Substitutions in a minibinder against the flagellar secretion chaperone FliS

The target is the flagellar secretion chaperone FliS from Gammaproteobacteria.

Target sequence: MVRGVAAYKKVGNQSAAEFASPHRLIQMLLEGALEKMVIAKGLMERNDIQGKGENISWAIRIIGGLQASLDGDKGGEVAETLGSLYTFVVEHLAKANADNDTKKIDECITIIRNIKEGWDGISEEAEKLNNQQAQGAE

Starting binder sequence: DKEKEFFKRLNDYELALFALIKAEKKNGGNSPEVKKARKEFLEDQKKFNEAKEDYGPEEFPKRFLQ

All structures and changes in binding described here are computed predictions, and none has been checked by measurement.

Trial 1 makes N11P and E14M in the binder's first helix, and the variant underperforms badly in silico. It has no reliable bound arrangement, so only the old contacts can be read. Asn11 hydrogen-bonds to the backbone of target Leu66, while Glu14 lies against target Ile26 and Trp119. Proline cannot donate that bond and may distort the helix, though the methionine could share the blame.

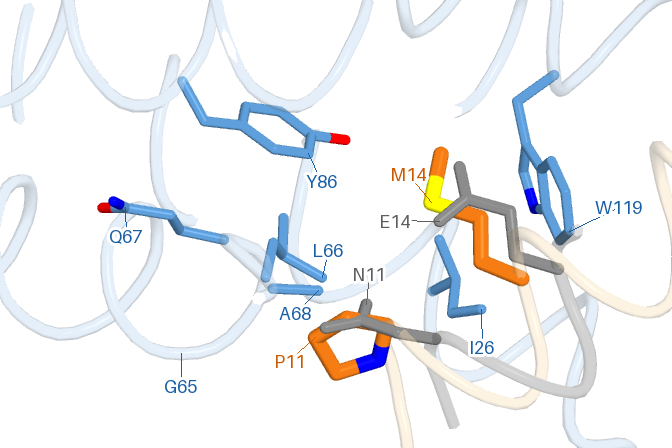
E14M and N11P near target Ile26, Leu66 and Trp119, with old side chains gray, new ones orange and target residues blue. Throughout, dashed lines are the polar contacts of just the one model drawn; the description keeps to bonds found in a majority of the models.

With R38K and P61N in trial 2, the modelled interface improves. In the second helix, Lys38 hydrogen-bonds to target Gln132, which the arginine only grazed. In the third, Asn61 gives up the proline's packing against target Gln14 and Ala17, and elsewhere binder Asp12 loses its salt bridge to target Lys74. The contacts do not clearly explain the gain. This variant becomes the running best.

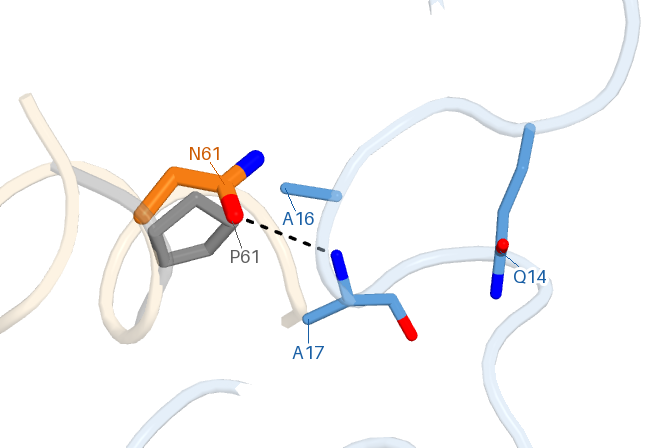
P61N beside target Gln14, Ala16 and Ala17.

Trial 3 combines F7W, L42E and Q45N and outperforms the running best in silico. Trp7 meets the same target residues as the phenylalanine, Leu29, Gly65 and Leu66, with a broader ring. Glu42 engages target Gln133 through packing and a backbone hydrogen bond, and Asn45 bonds to Gln133 where the glutamine reached the backbone of target Leu129. Better coverage at either site could contribute, and all three are kept.

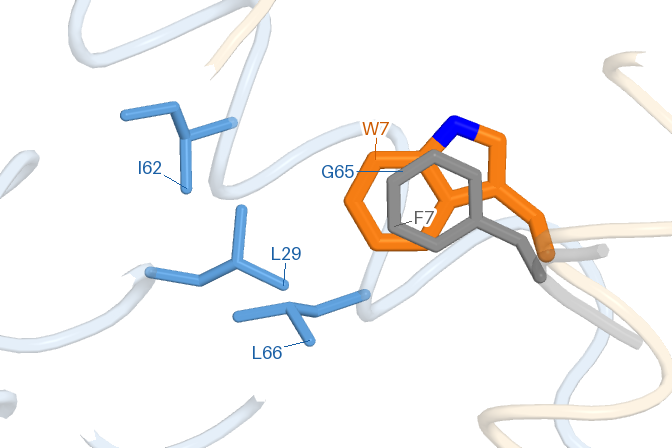
F7W with target Leu29, Ile62, Gly65 and Leu66.

The pair F41Y and F64Y, in trial 4, is computed to be favorable. Tyr41 rests on target Leu129 as before. Tyr64 retains the backbone hydrogen bond to target Trp58 and the contact with target Arg61, and adds target Ile62. Tyrosine preserves the ring while offering a polar tip, which may suit partly exposed sites. Both carry forward.

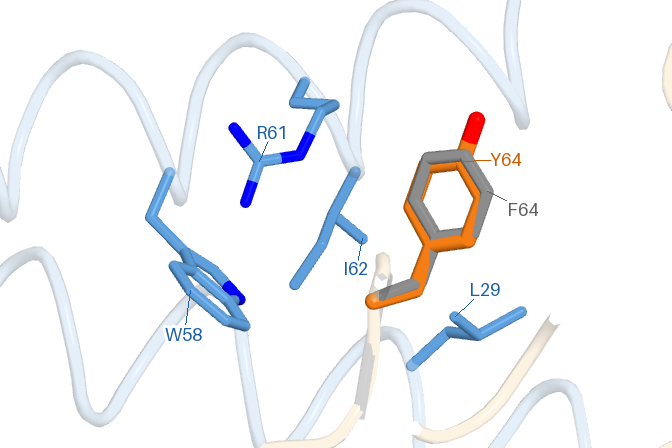
F64Y among target Leu29, Trp58, Arg61 and Ile62.

In trial 5, N45L and Y64M make the modelled interface deteriorate sharply. Leu45 touches target Pro22 and Gln133 but cannot form the asparagine's hydrogen bonds to target Asn130 and Gln133. Met64 reaches target Leu29 but leaves Arg61 and Ile62, perhaps because a flexible chain replaces a flat ring poorly. Neither is kept.

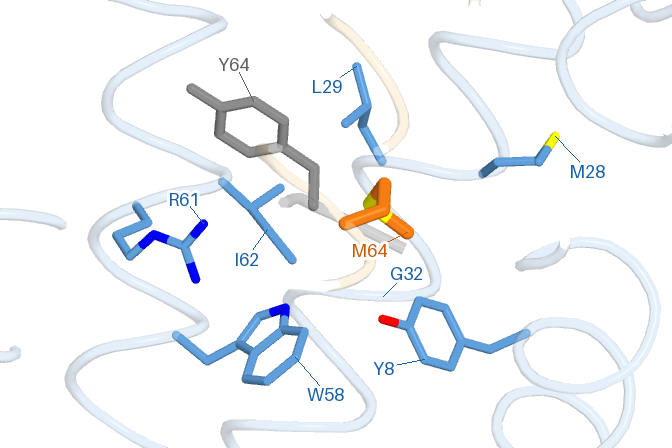
Y64M near target Leu29, Trp58, Arg61 and Ile62.

Trial 6 introduces E14N and Y64R, which are computed to be strongly unfavorable. The variant cannot be placed on the target with any certainty. Asparagine may be too short to follow Glu14 along target Ile26 and Trp119, and arginine would bring positive charge close to target Arg61. The running best stands.

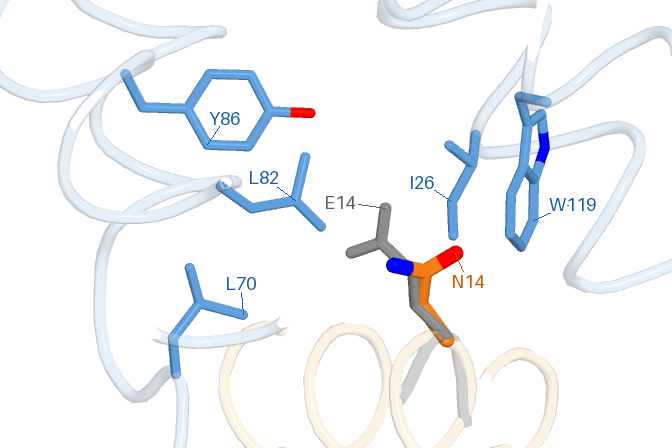
E14N near target Ile26 and Trp119, with the variant laid onto the earlier design's pose.

E24R and L65W, tested in trial 7, underperform by a wide margin in silico and are dropped. Arg24 turns a like-charge approach to target Glu125 into a salt bridge, which should help. Trp65, however, keeps only target Met28 of the leucine's partners, losing Leu29, and binder Tyr64 slips off target Ile62. The indole may be too bulky here.

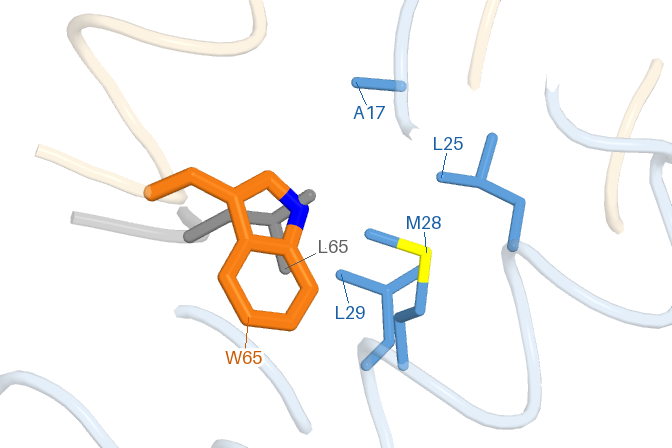
L65W with target Ala17, Leu25, Met28 and Leu29.

Trial 8 makes E24R, K25R and N49Q, and the modelled interface is essentially unchanged. Both arginines form salt bridges with target Glu125, while Gln49 only brushes target Pro22 and Asn130. Exposed ion pairs often gain little over their interactions with water, which may apply here. The result also points to L65W as the likelier cause of the previous loss. None is adopted.

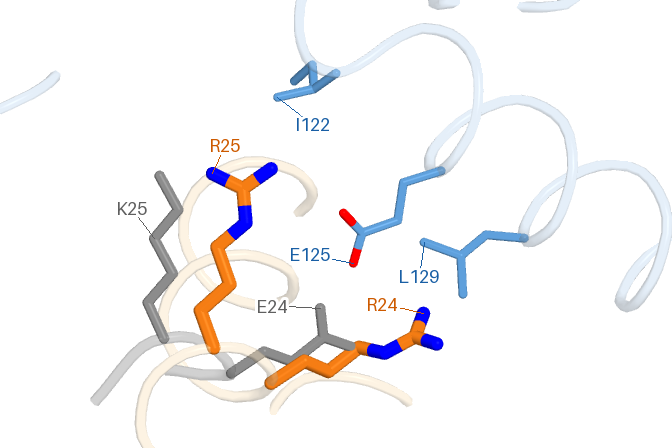
E24R and K25R near target Ile122, Glu125 and Leu129.

The variant in trial 9, carrying K47A and F60I, outperforms the running best in silico and replaces it. Position 47 has no lasting target contact either way, although alanine favors helix. Ile60 sits against target Ala17, whereas the phenylalanine lay on target Leu25 and Leu29. Binder Lys52 and Asn61 gain hydrogen bonds to the Ala17 backbone, and Tyr64 now reaches Leu29. The smaller side chain may let its neighbors settle closer.

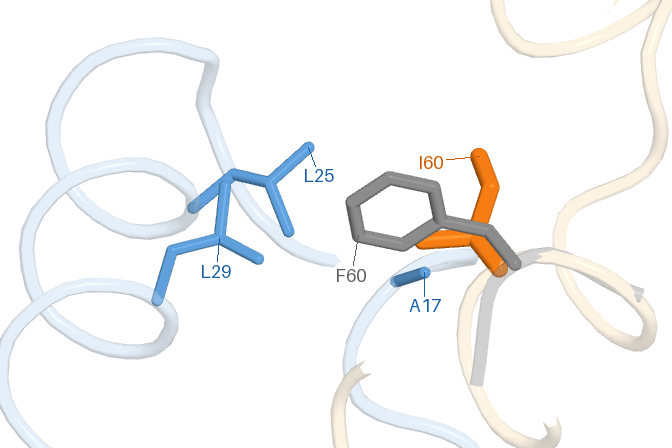
F60I with target Ala17, Leu25 and Leu29.

Trial 10 brings K8P, E58N and L65Y, and the modelled interface deteriorates severely. Pro8 loosens the lysine's contact with target Ser69 and probably strains the first helix. Position 58 stays marginal beside target Gln14. Tyr65 hydrogen-bonds to the backbone of target Met28 and Leu29 but, like tryptophan, loses the leucine's packing against Leu29. All three are discarded.

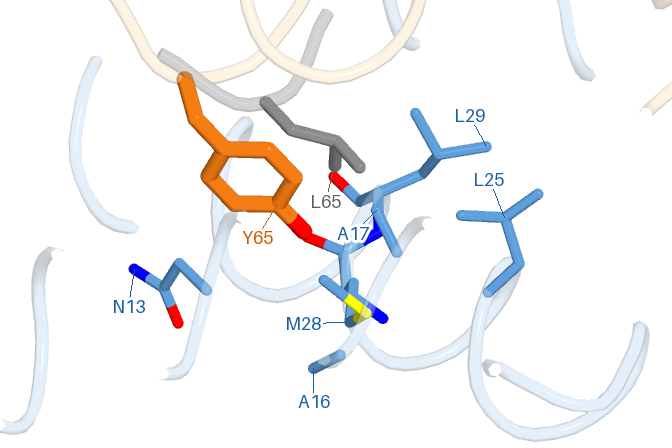
L65Y near target Ala17, Leu25, Met28 and Leu29.

N61Y and Y64R together, in trial 11, are computed to be highly unfavorable. Tyr61 leans on target Ala17 without the asparagine's hydrogen bonds to the backbone of target Gln14 and Ala17. Arg64 holds no stable contact, abandoning the tyrosine's site among target Leu29, Trp58, Arg61 and Ile62. The third helix appears to lose much of its grip, and the pair is set aside.

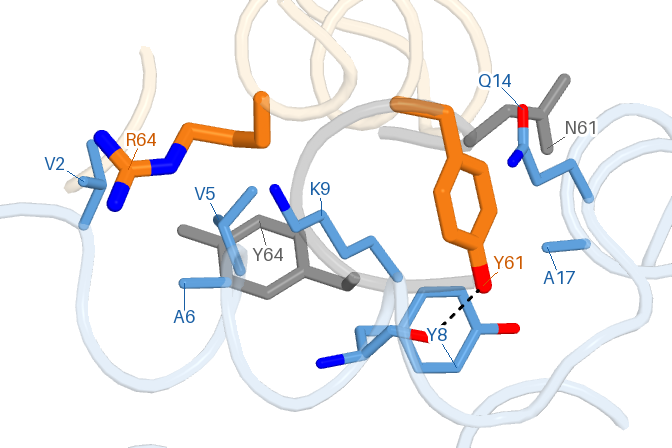
Y64R and N61Y near target Tyr8, Lys9, Gln14 and Ala17, with the old binder laid onto the new pose.

Trial 12 changes the same positions with N61V and Y64I, and underperforms heavily in silico. Val61 cannot supply the side-chain hydrogen bonds, and Ile64 only skims target Leu29, Arg61 and Ile62. Hydrophobicity alone seems insufficient, and these branched residues also suit helices less well. The running best is retained.

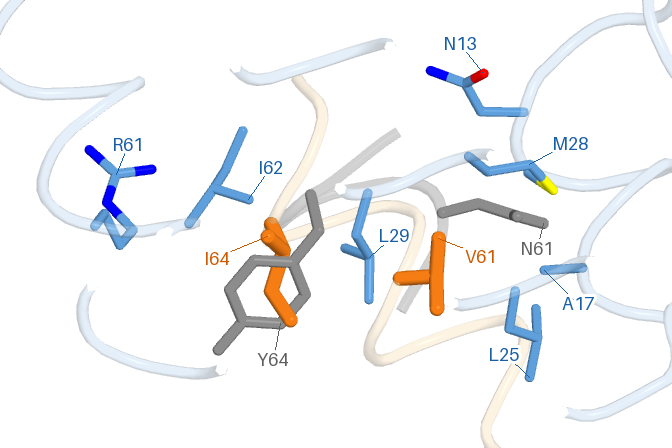
Y64I and N61V with target Ala17, Leu29, Arg61 and Ile62.

For D12T, E14F and K46Q in trial 13, the modelled interface deteriorates. Thr12 removes a like-charge approach to target Asp71 but also the contact with target Lys74, whose salt bridge to binder Asp44 disappears. Phe14 adds target Leu82 to Ile26 and Trp119, and position 46 remains peripheral. The extra hydrophobic contact apparently does not offset the losses, and none is kept.

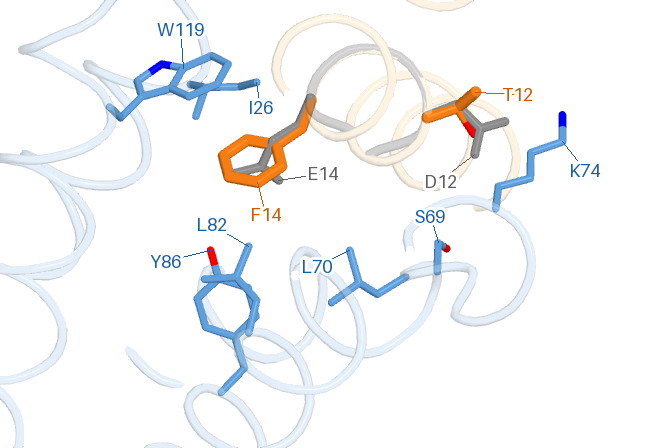
E14F and D12T near target Ile26, Lys74, Leu82 and Trp119.

Trial 14, with W7F, F48G and E58D, underperforms in silico and is not carried forward. Phe7 loses the tryptophan's contact with target Leu29, and Asp58 loses an already faint one with target Gln14. Gly48 removes the ring that covered target Pro22 and Leu25 and may weaken the second helix. Reduced hydrophobic burial is a plausible cause.

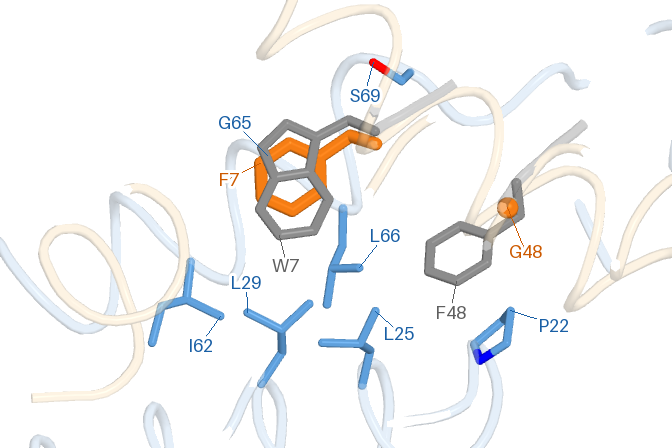
W7F and F48G with target Pro22, Leu25, Leu29, Gly65 and Leu66.

F6I, L10P and L20Y are computed to be very unfavorable in trial 15. Ile6 no longer reaches target Leu25, and Pro10 meets Leu25 in place of the leucine's partner, target Ile26. Tyr20 leaves target Leu129 to hydrogen-bond with target Glu125. A proline within the main contact helix is a natural suspect, but it is not tested alone. The running best stays.

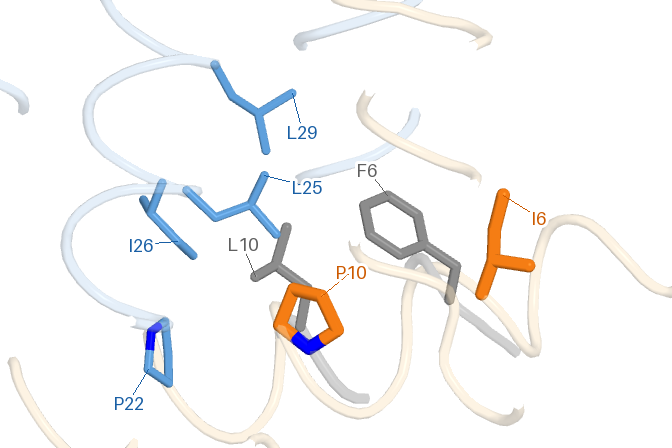
L10P and F6I near target Pro22, Leu25, Ile26 and Leu29.

Trial 16 makes I60V and N61D, which are computed to be roughly neutral. Val60 keeps the contact with target Ala17. Asp61 hydrogen-bonds to target Ser15 and the backbone of Ala16 and Ala17, replacing the asparagine's bonds to Gln14 and Ala17. Either short polar residue seems able to engage this stretch. The pair is not adopted.

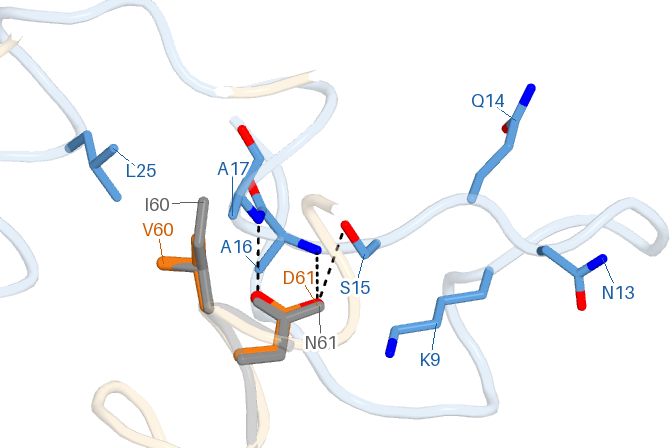
N61D and I60V beside target Gln14, Ser15, Ala16 and Ala17.

With F6I, E42L and E58Y in trial 17, the modelled interface deteriorates markedly. Ile6 again loses target Leu25. Leu42 keeps the glutamate's contacts with target Gln133 and adds Leu129, while Tyr58 hardly reaches target Ala17 and Glu18. Elsewhere, binder Phe18 leaves target Val78 and binder Leu20 leaves Leu129. These shifts do not readily explain so large a drop, and the variant is discarded.

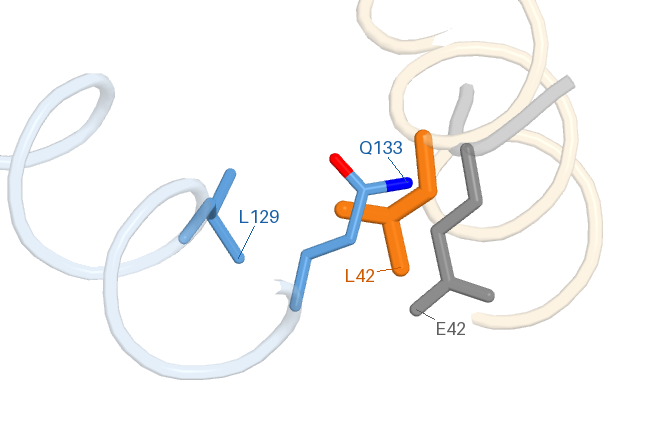
E42L with target Leu129 and Gln133.

The overall best is the design from trial 9, which far outperforms the start in silico and has a confidently predicted interface. It carries F7W, R38K, F41Y, L42E, Q45N, K47A, F60I, P61N and F64Y.

Final binder sequence: DKEKEFWKRLNDYELALFALIKAEKKNGGNSPEVKKAKKEYEEDNKAFNEAKEDYGPEEINKRYLQ

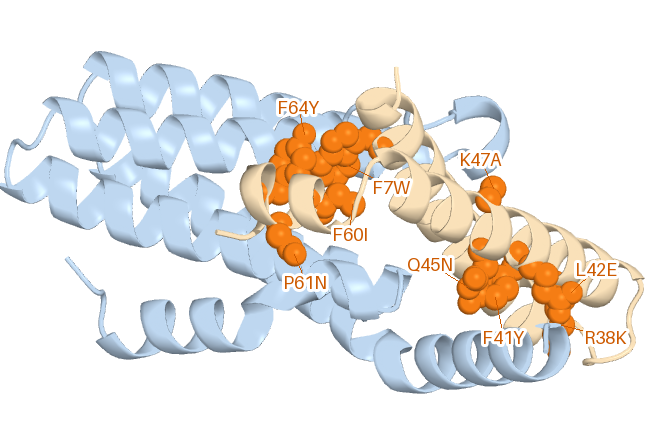
The final complex, with the target pale blue, the binder pale orange and side chains that differ from the start as orange spheres.

Since substitutions always came in groups, preferences at single positions are inferences. The predictions favor an unbroken first helix, with aromatics at binder positions 6 and 7 for target Leu25 and Leu29, Leu10 against target Ile26, and Asn11 bonding to the backbone around target Leu66. Glu14 is best left in place. Binder Tyr13, Leu15, Leu17, Phe18 and Ile21, never varied, cover a largely hydrophobic surface including target Leu70, Val78, Trp119 and Ile122.

On the second helix, the predictions favor aromatics at 41 and 48, over target Leu129 and Pro22 respectively, and polar residues at 42 and 45 near target Gln133. On the third, they favor a modest aliphatic at 60, asparagine or aspartate at 61 for the backbone around target Ala17, an aromatic at 64 beside target Arg61 and Ile62, and leucine at 65 against target Met28 and Leu29. They argue against prolines in the first helix, removing the rings at 6, 48 or 64, and bulky aromatics at 65, while added salt bridges to target Glu125 bring no evident predicted benefit.